# Nanobody replacements against replication factor A protein 3

The target is replication factor A protein 3 from Euplotes crassus.

Target sequence: MSEEASRELFTPVLKEHLNDFSSSNVIFVGKVKSNDGRTLTLTDSNEDEVSITDFNGDSNITGFVEIRGVSSSDSSIEFKDITQYNSDFNLNQYEDMLKYGHKMNKDCLLP

Starting nanobody, numbered sequentially along the chain: EVQLVESGGGVVQPGGSLRLSCVASRIISSEYYLAWYRQTPGNQRDWLATIFSDGITFYADSVKGRFTVSRDNAKNTVYLQMNSLRPEDTALYYCRDFSLTYWGQGTLVTVSS

In silico complex, binder last:
């Protein structure tokens, strides 16, 4: 079983950024909508869906989660790892923070 | 590799204050946004605050008004000033660069009377 490489860099994204990061490592945070054992479905604050494919985590996952994976479409991520967030987590506030971060990054020149 | 090291935790009574530090082992291009998280009972994580390179900050409602994040770029350090601490703030506190998946050892804060 491969260990997840600690040296891989991941970019936190909103659903709207997934297509821009196709085939790249991303971090996506959302609310669990359903889990059929192989696909975990999350929603963002707009209730738009993102599918986590090849999911092999705990089948009892509910609430808010952070997914680390590879963006594979404008609405899907290939699973690598998961972190459970607290039930009091405010997804809207987190997403507002990320919107600011992506705006700032787009205004900066690439190295 | 870049490592982030948290320090400044300890035992404090309700209403007390602590200042946590997060020191980067070397300069990183992603220092634009560093964030504080904590791990509460049940091994769940909370995002608390983020500071961007331009000094703009974001806070979760649970800590807004009580916690202040700041940065000292000369020292590659981000601080979390925690005031008016409550028993529910007892947790293991972590800092994180959003470009990394690394979770360090954290620094323990215990608020008890």
């Amino acid at each position: 079983m491969s260990e997840e490489a600690s040296r891989e860099l991941f970019t936190p994204v909103l659903k709207e950024h997934l297509n821009d990061f196709s085939s790249s490592n991303v971090i996506f945070v959302g609310k669990v909508k359903s889990n059929d054992g192989r696909t975990l479905t999350l929603t963002d604050s707009n209730e738009d869906e993102v599918s986590i494919t090849d999911f092999n985590g705990d089948s009892n996952i509910t609430g808010f989660v952070e997914i680390r994976g590879v963006s594979s479409s404008d609405s899907s991520i290939e699973f690598k790892d998961i972190t459970q967030y607290n039930s009091d987590f405010n997804l809207n506030q987190y997403e507002d923070m990320l919107k600011y971060g992506h705006k700032m990054n787009k205004d900066c020149l690439l190295p | 590799e870049v490592q982030l090291v948290e320090s400044g935790g300890g035992v404090v009574q309700p209403g007390g204050s602590l200042r946590l530090s997060c020191v980067a082992s070397r300069i990183i291009s992603s220092e634009y946004y560093l964030a504080w998280y904590r791990q509460t009972p049940g091994n769940q994580r909370d995002w608390l605050a983020t500071i961007f390179s331009d000094g703009i900050t974001f806070y979760a409602d649970s800590v807004k008004g009580r916690f202040t994040v700041s940065r000292d770029n000369a020292k590659n350090t981000v601080y979390l000033q925690m005031n008016s601490l409550r028993p529910e703030d007892t947790a293991l506190y972590y800092c994180r660069d959003f470009s990394l998946t690394y979770w360090g050892q954290g620094t323990l804060v215990t608020v008890s009377s």

All structures and binding effects described here are computed, not measured.

## Round 1

I56V+F98L+S99A changes binder residues that touch target Y100, the target's P12/M97/L98 patch and its F10 backbone, respectively. Predicted affinity is essentially unchanged, so the starting design stays. The smaller residues still reach target Y100, M97 and F10, which may be enough.

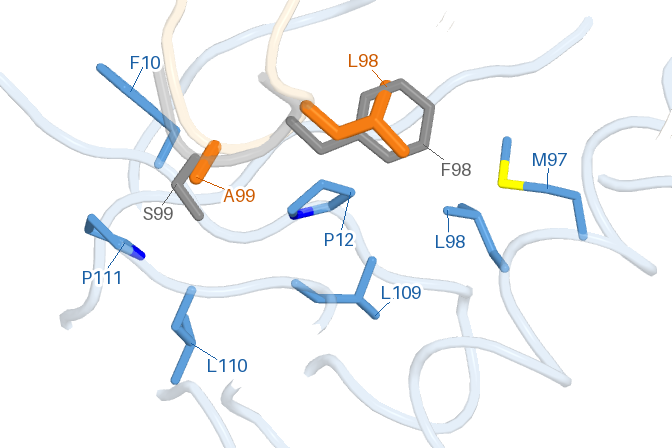
F98L and S99A near target F10, P12 and M97, with old side chains gray, new ones orange and target residues blue. Dashes in these pictures mark polar contacts in a single prediction; the text counts only contacts that most of the models share.

## Round 2

In F52L+D54S+F58L+F98L, the three phenylalanines being replaced all touch target M97, and binder D54 hydrogen-bonds to target Y100. The calculation strongly disfavors this variant and cannot place it reliably. Removing three rings and a hydrogen bond together probably strips too much from the target helix.

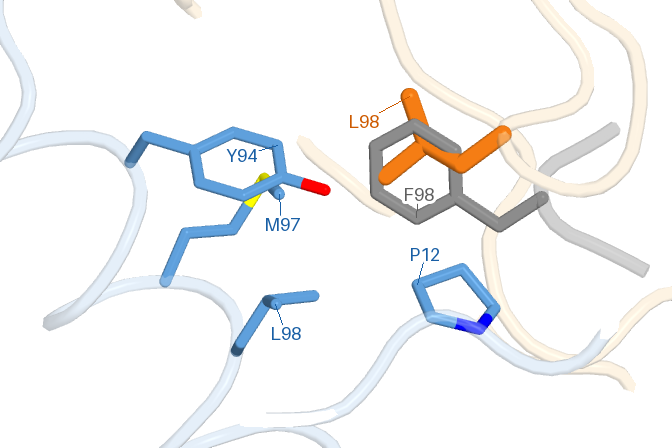
F98L beside target P12, M97 and L98.

## Round 3

Y33K+T50I+S99N replaces binder residues that graze target N105, touch M97 and bond to the F10 backbone, respectively. It comes out behind in the prediction. Binder I50 keeps M97, N99 adds a hydrogen bond to F10, and K33 finds no stable partner. These contacts do not explain the loss.

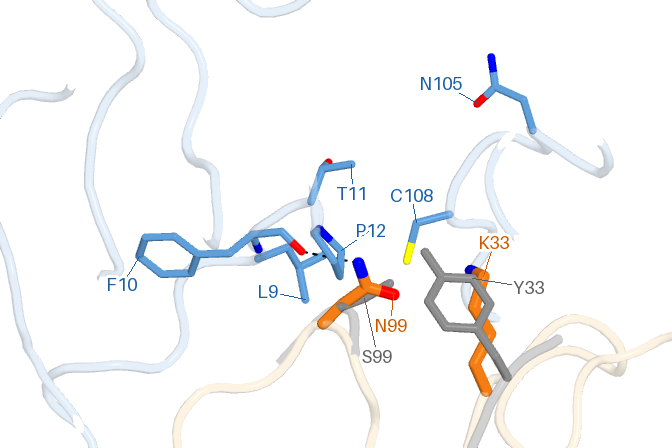
S99N and Y33K near target F10, N105 and C108.

## Round 4

Y59F+S99G+L100F alters the binder's light contacts with target Q93 and L9, and its backbone partner for F10. The prediction is about level. Binder F59 and F100 only brush the target, while G99 keeps the F10 bond, which needs no side chain.

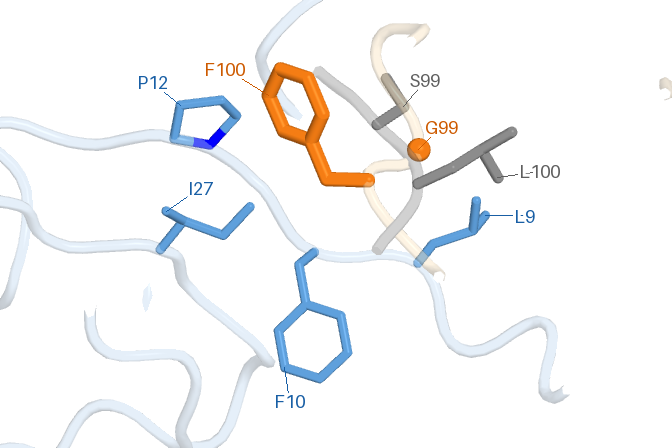
S99G and L100F near target L9, F10 and I27.

## Round 5

T50K+D54Q+Y59W acts on binder residues facing target M97, Y100 and, faintly, Q93. Predicted affinity decreases sharply, and no dependable complex emerges. A charged lysine beside the nonpolar methionine and the loss of the aspartate are both plausible causes.

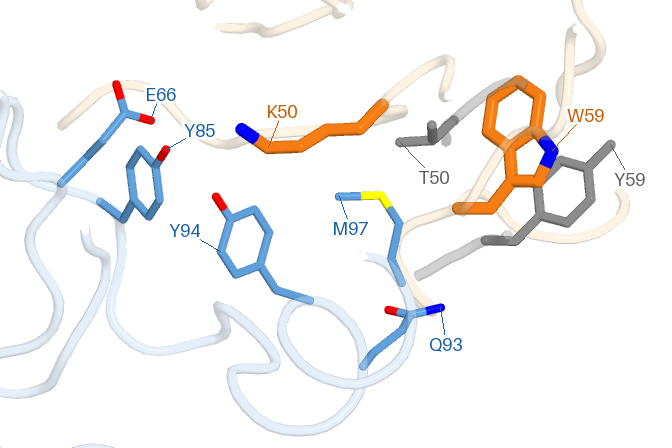
T50K and Y59W near target Q93, Y94 and M97.

## Round 6

Next is Y32E+D54V+F58M+T101Q. Binder Y32 has no lasting contact, D54 bonds to target Y100, F58 lies against target M97 and Y100, and T101 meets target F10 and R68. The set is computed to be unfavorable. Binder V54 trades the hydrogen bond for contact with target M104, and Q101 loses R68. M58 keeps both partners, though a flexible chain may cover them less well than a ring.

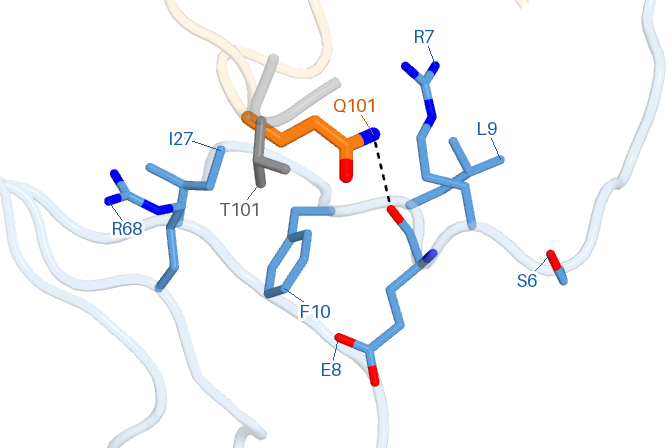
T101Q beside target F10 and R68.

## Round 7

F58V+R96K+S99L replaces the binder's ring on target M97 and Y100, its salt bridge to E66 and its backbone partner for F10. The variant comes out far behind in the prediction. Binder V58 and K96 hold no stable contact, and L99 touches target C108 instead of F10. Three attachments disappear together, which likely accounts for the drop.

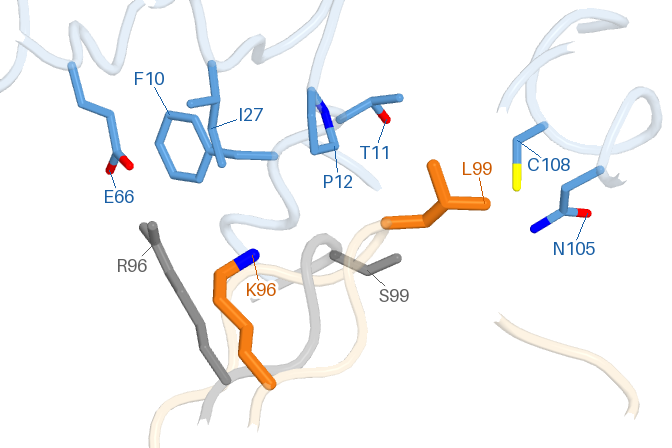
S99L and R96K near target F10, E66 and C108.

## Round 8

D54F+F58A+Y59L+T101D changes three binder residues along target Q93, M97 and Y100, and one against F10 and R68. It is computed to be highly unfavorable. The nanobody shifts, with F54 moving to target C108 and L109 and A58 keeping only M97. Binder D101 forms a salt bridge with target R68 but sits near the like-charged D81. Losing two contacts with target Y100 probably outweighs the gains.

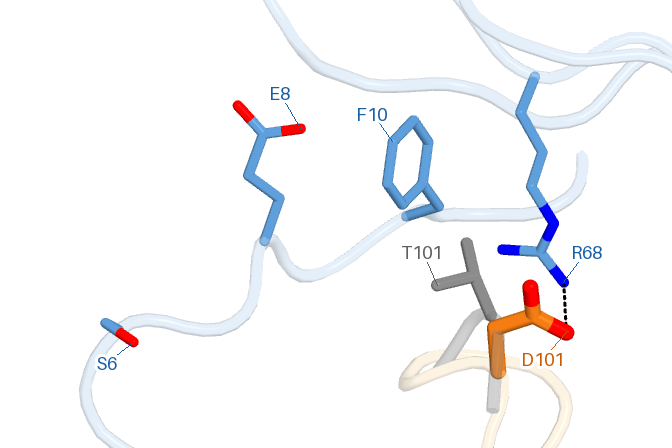
T101D near target F10 and R68.

## Round 9

I56A+F98L+S99L+L100H involves binder contacts with target Y100, the P12/M97/L98 patch, F10 and, lightly, L9. The calculation shows no clear preference. Binder A56 still reaches Y100, L98 only skims the target, and H100 makes no lasting contact. Binder L99 keeps the F10 bond and adds target L109, perhaps offsetting the losses.

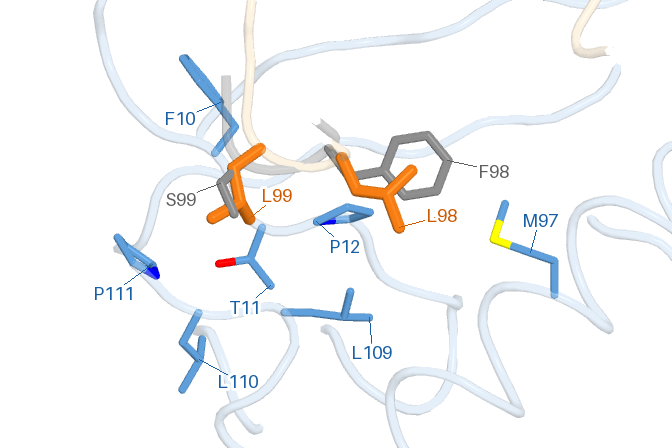
F98L and S99L near target F10, P12 and L109.

## Round 10

Y32L+T50N+F58N+F98L replaces one binder residue without a stable partner and three that surround target M97. Predicted affinity decreases steeply, leaving the pose uncertain. Two polar amides probably make a poor cover for methionine.

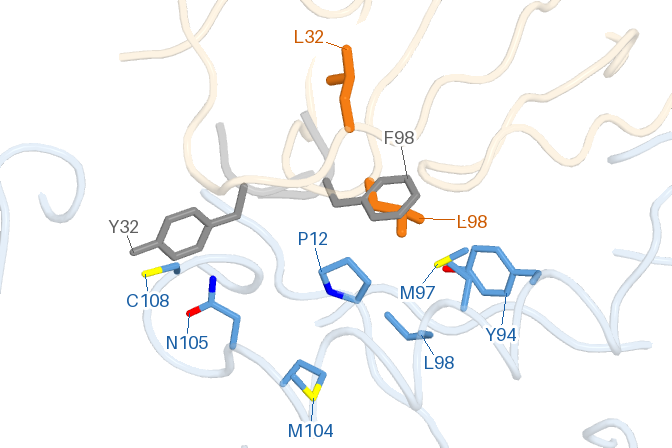
F98L and Y32L, with target P12, M97 and C108.

## Round 11

F58Y+R96I+L100F changes the binder's ring on target M97 and Y100, its salt bridge to E66 and its slight contact with L9. The result is computed to be roughly neutral. Binder Y58 keeps both partners and adds target D96, suggesting that either ring serves. I96 and F100 have no stable contacts, but binder R45 takes over E66, possibly compensating.

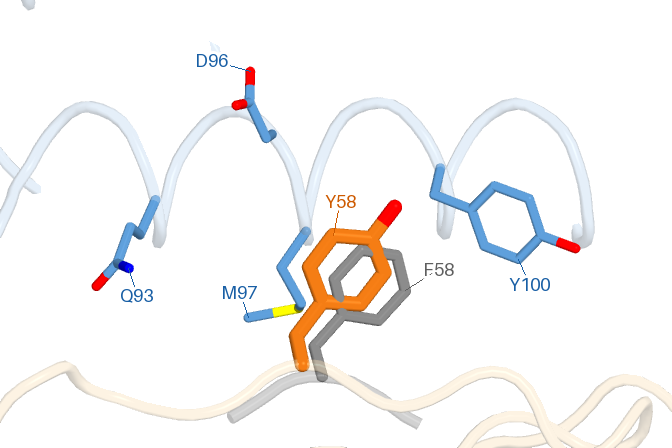
F58Y beside target D96, M97 and Y100.

## Round 12

In Y33F+F52Y+R96G, binder Y33 grazes target N105, F52 spans target M97, Y100, G101 and M104, and R96 pairs with target E66. Predicted affinity hardly moves. Binder F33 reaches target P12, and Y52 adds hydrogen bonds to the M97 and G101 backbone. R45 again picks up E66, so the binder's R96 appears dispensable here.

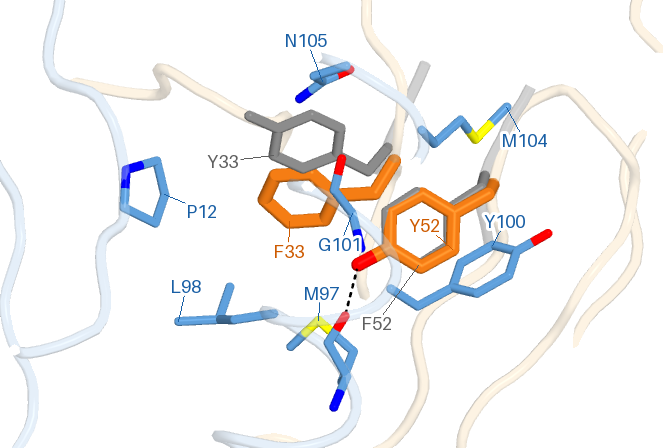
F52Y and Y33F near target P12, M97, Y100 and G101.

## Round 13

Y32R+Y33I+S99R replaces a binder residue with no lasting contact, one skimming target N105 and the backbone partner of target F10. The calculation favors it, and it becomes the best design so far. Binder R32 stays unengaged, while I33 rests on target C108. R99 keeps the F10 bond, lies against target L9 and L109, and hydrogen-bonds to T11 and the backbone of F10, C108 and L110. Its long, donor-rich side chain may tie the target's two ends together, though its effect is not isolated.

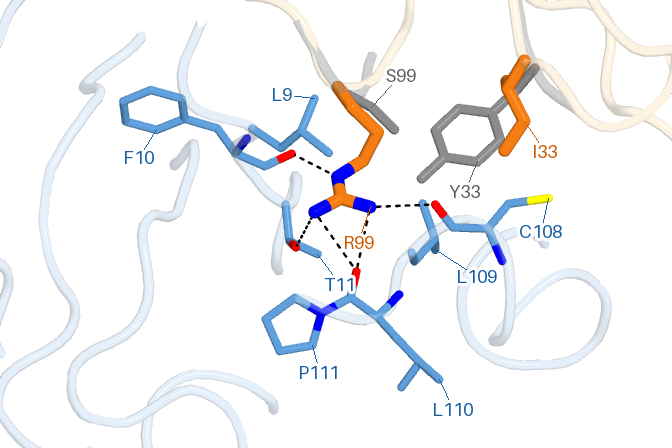
S99R and Y33I among target F10, T11, C108, L109 and L110.

## Round 14

F52Y+I56R+R96H, made on this new background, changes two binder residues touching target Y100 and the partner of target E66. It is heavily disfavored by the calculation, with no trustworthy pose. Since Y52 was tolerated in round 12, binder R56 or H96 is the likelier cause.

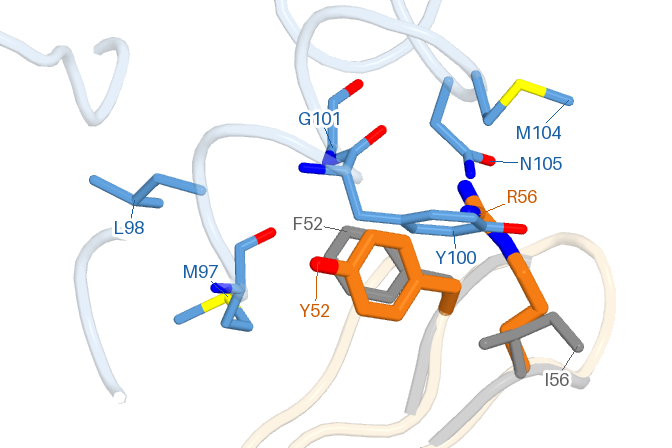
F52Y and I56R near target M97 and Y100, with the variant laid onto the earlier design's pose.

## Round 15

L34M+I56V+F98L+T101S comes next. Binder L34 has no stable contact, I56 touches target Y100, F98 meets target P12, M97, L98 and L109, and T101 meets target F10 and R68. Predicted affinity increases, making this the best design so far. Binder V56, L98 and S101 retain only target Y100, M97 and F10, respectively, and M34 stays unengaged. The thinner contacts do not explain the gain.

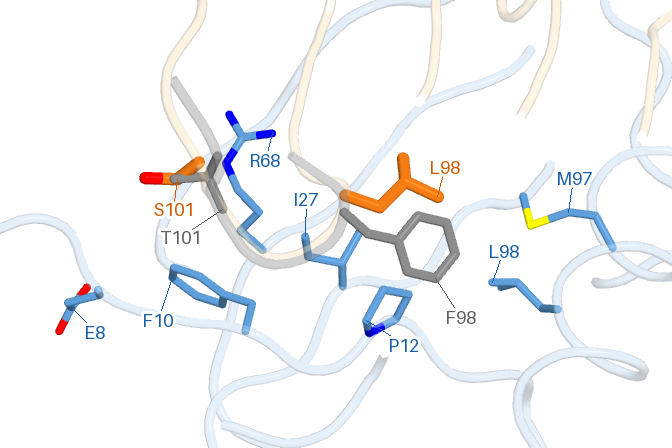
F98L and T101S near target F10, R68 and M97.

## Round 16

F52V+F58R+Y59N+L100A replaces both binder rings on target M97 and Y100, plus residues by target Q93 and L9. This one comes out well behind in the prediction, a large loss. Binder V52 keeps only Y100, R58 still touches both helix residues, and N59 and A100 scarcely reach the target. The missing aromatic surface is the likely reason.

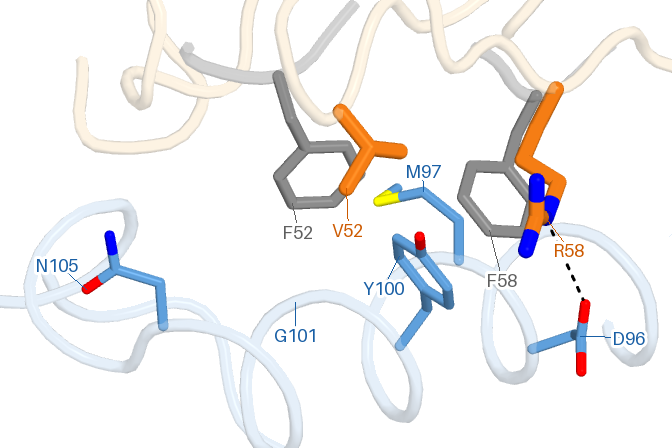
F52V and F58R beside target M97, Y100 and G101.

## Round 17

F52Y+R96D+L98K+S101Q changes two binder residues touching target M97, the salt bridge to E66 and a contact with F10. Predicted affinity decreases. Binder Y52 adds backbone hydrogen bonds, Q101 keeps F10, and D96 loses E66. Binder K98 leaves target M97 for E66 and Y94, so uncovering the methionine may cost more than the new polar contacts return.

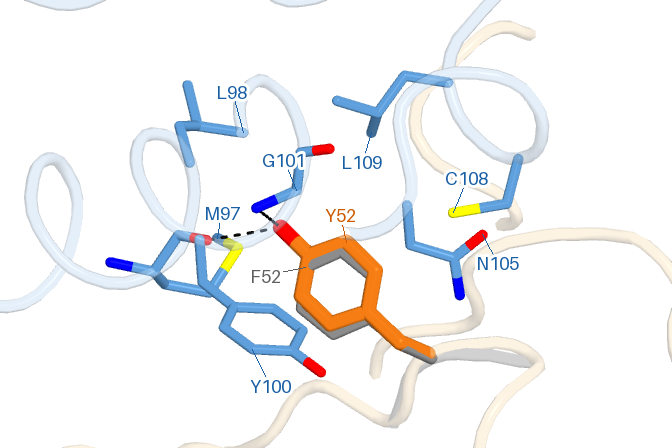
F52Y near target M97, Y100, G101 and C108.

## Round 18

E31V+D54V+R96Y replaces binder residues that graze target D107 and C108, bond to Y100 and pair with E66. The calculation strongly disfavors it. The nanobody adopts a different pose, with V54 on target I27 and neither V31 nor Y96 stably engaged. The two lost polar links may have helped set its orientation.

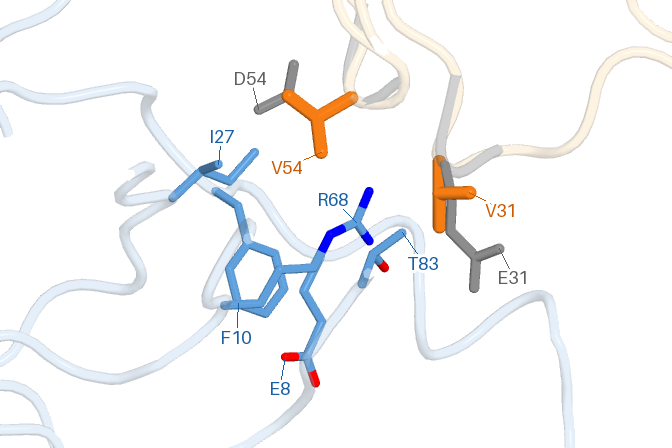
D54V and E31V near target F10, I27 and R68, with the old binder laid onto the new pose.

## Round 19

In S29V+I33V+S53P+S101T, binder S29 has no lasting partner, I33 touches target C108 and L109, S53 bonds to target N105, and S101 touches target F10. The prediction is about even, and the variant is not carried forward. Binder V33 keeps its partners, P53 swaps the hydrogen bond for contact with C108, and T101 adds target R68. Small gains and losses seem to cancel.

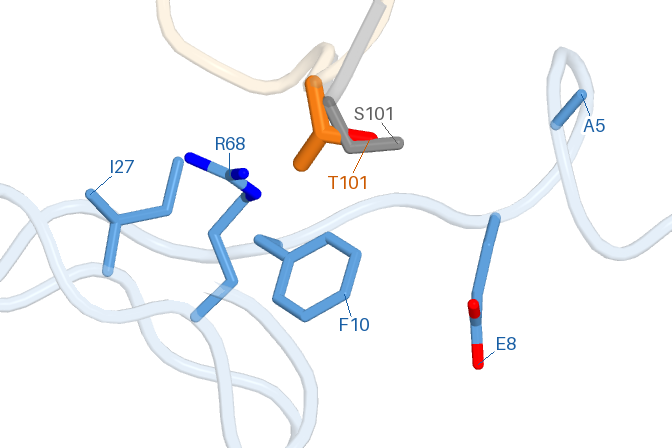
S101T beside target F10 and R68.

## The final design

The best design overall is that of round 15, carrying Y32R+Y33I+L34M+I56V+F98L+S99R+T101S. It comes out ahead of the start in the prediction, with a confidently modelled interface.

Final sequence: EVQLVESGGGVVQPGGSLRLSCVASRIISSERIMAWYRQTPGNQRDWLATIFSDGVTFYADSVKGRFTVSRDNAKNTVYLQMNSLRPEDTALYYCRDLRLSYWGQGTLVTVSS

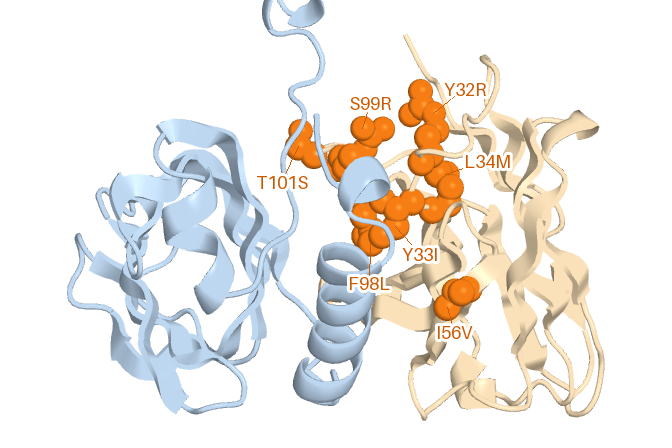
The final complex, with the target pale blue, the binder pale orange and side chains that differ from the start as orange spheres.

## What this target wants

The predictions favor a largely nonpolar cover over target M97 and Y100, with aromatic rings at binder 52 and 58, threonine at 50, a nonpolar residue at 56 and 98, and aspartate at 54 to hydrogen-bond with Y100. Framework residues never varied here complete the interface: binder Q44 to D46 follow target T83 to N86, W47 lies on Q93, Y94 and M97, and D61 bonds to Q93.

At the target's ends, the favored designs keep the backbone bond from binder 99 to target F10, and combine R99 with a branched nonpolar residue at 33 to reach target C108 to L110. Serine or threonine suits binder 101. Target E66 keeps an arginine partner, binder R96 or R45, in the variants that hold their ground.

The predictions argue against removing the ring at binder 52 or 58, replacing D54 or T50, and putting a charge at 56 or 98. Every such variant falls behind, although always alongside other replacements, so individual blame remains an inference.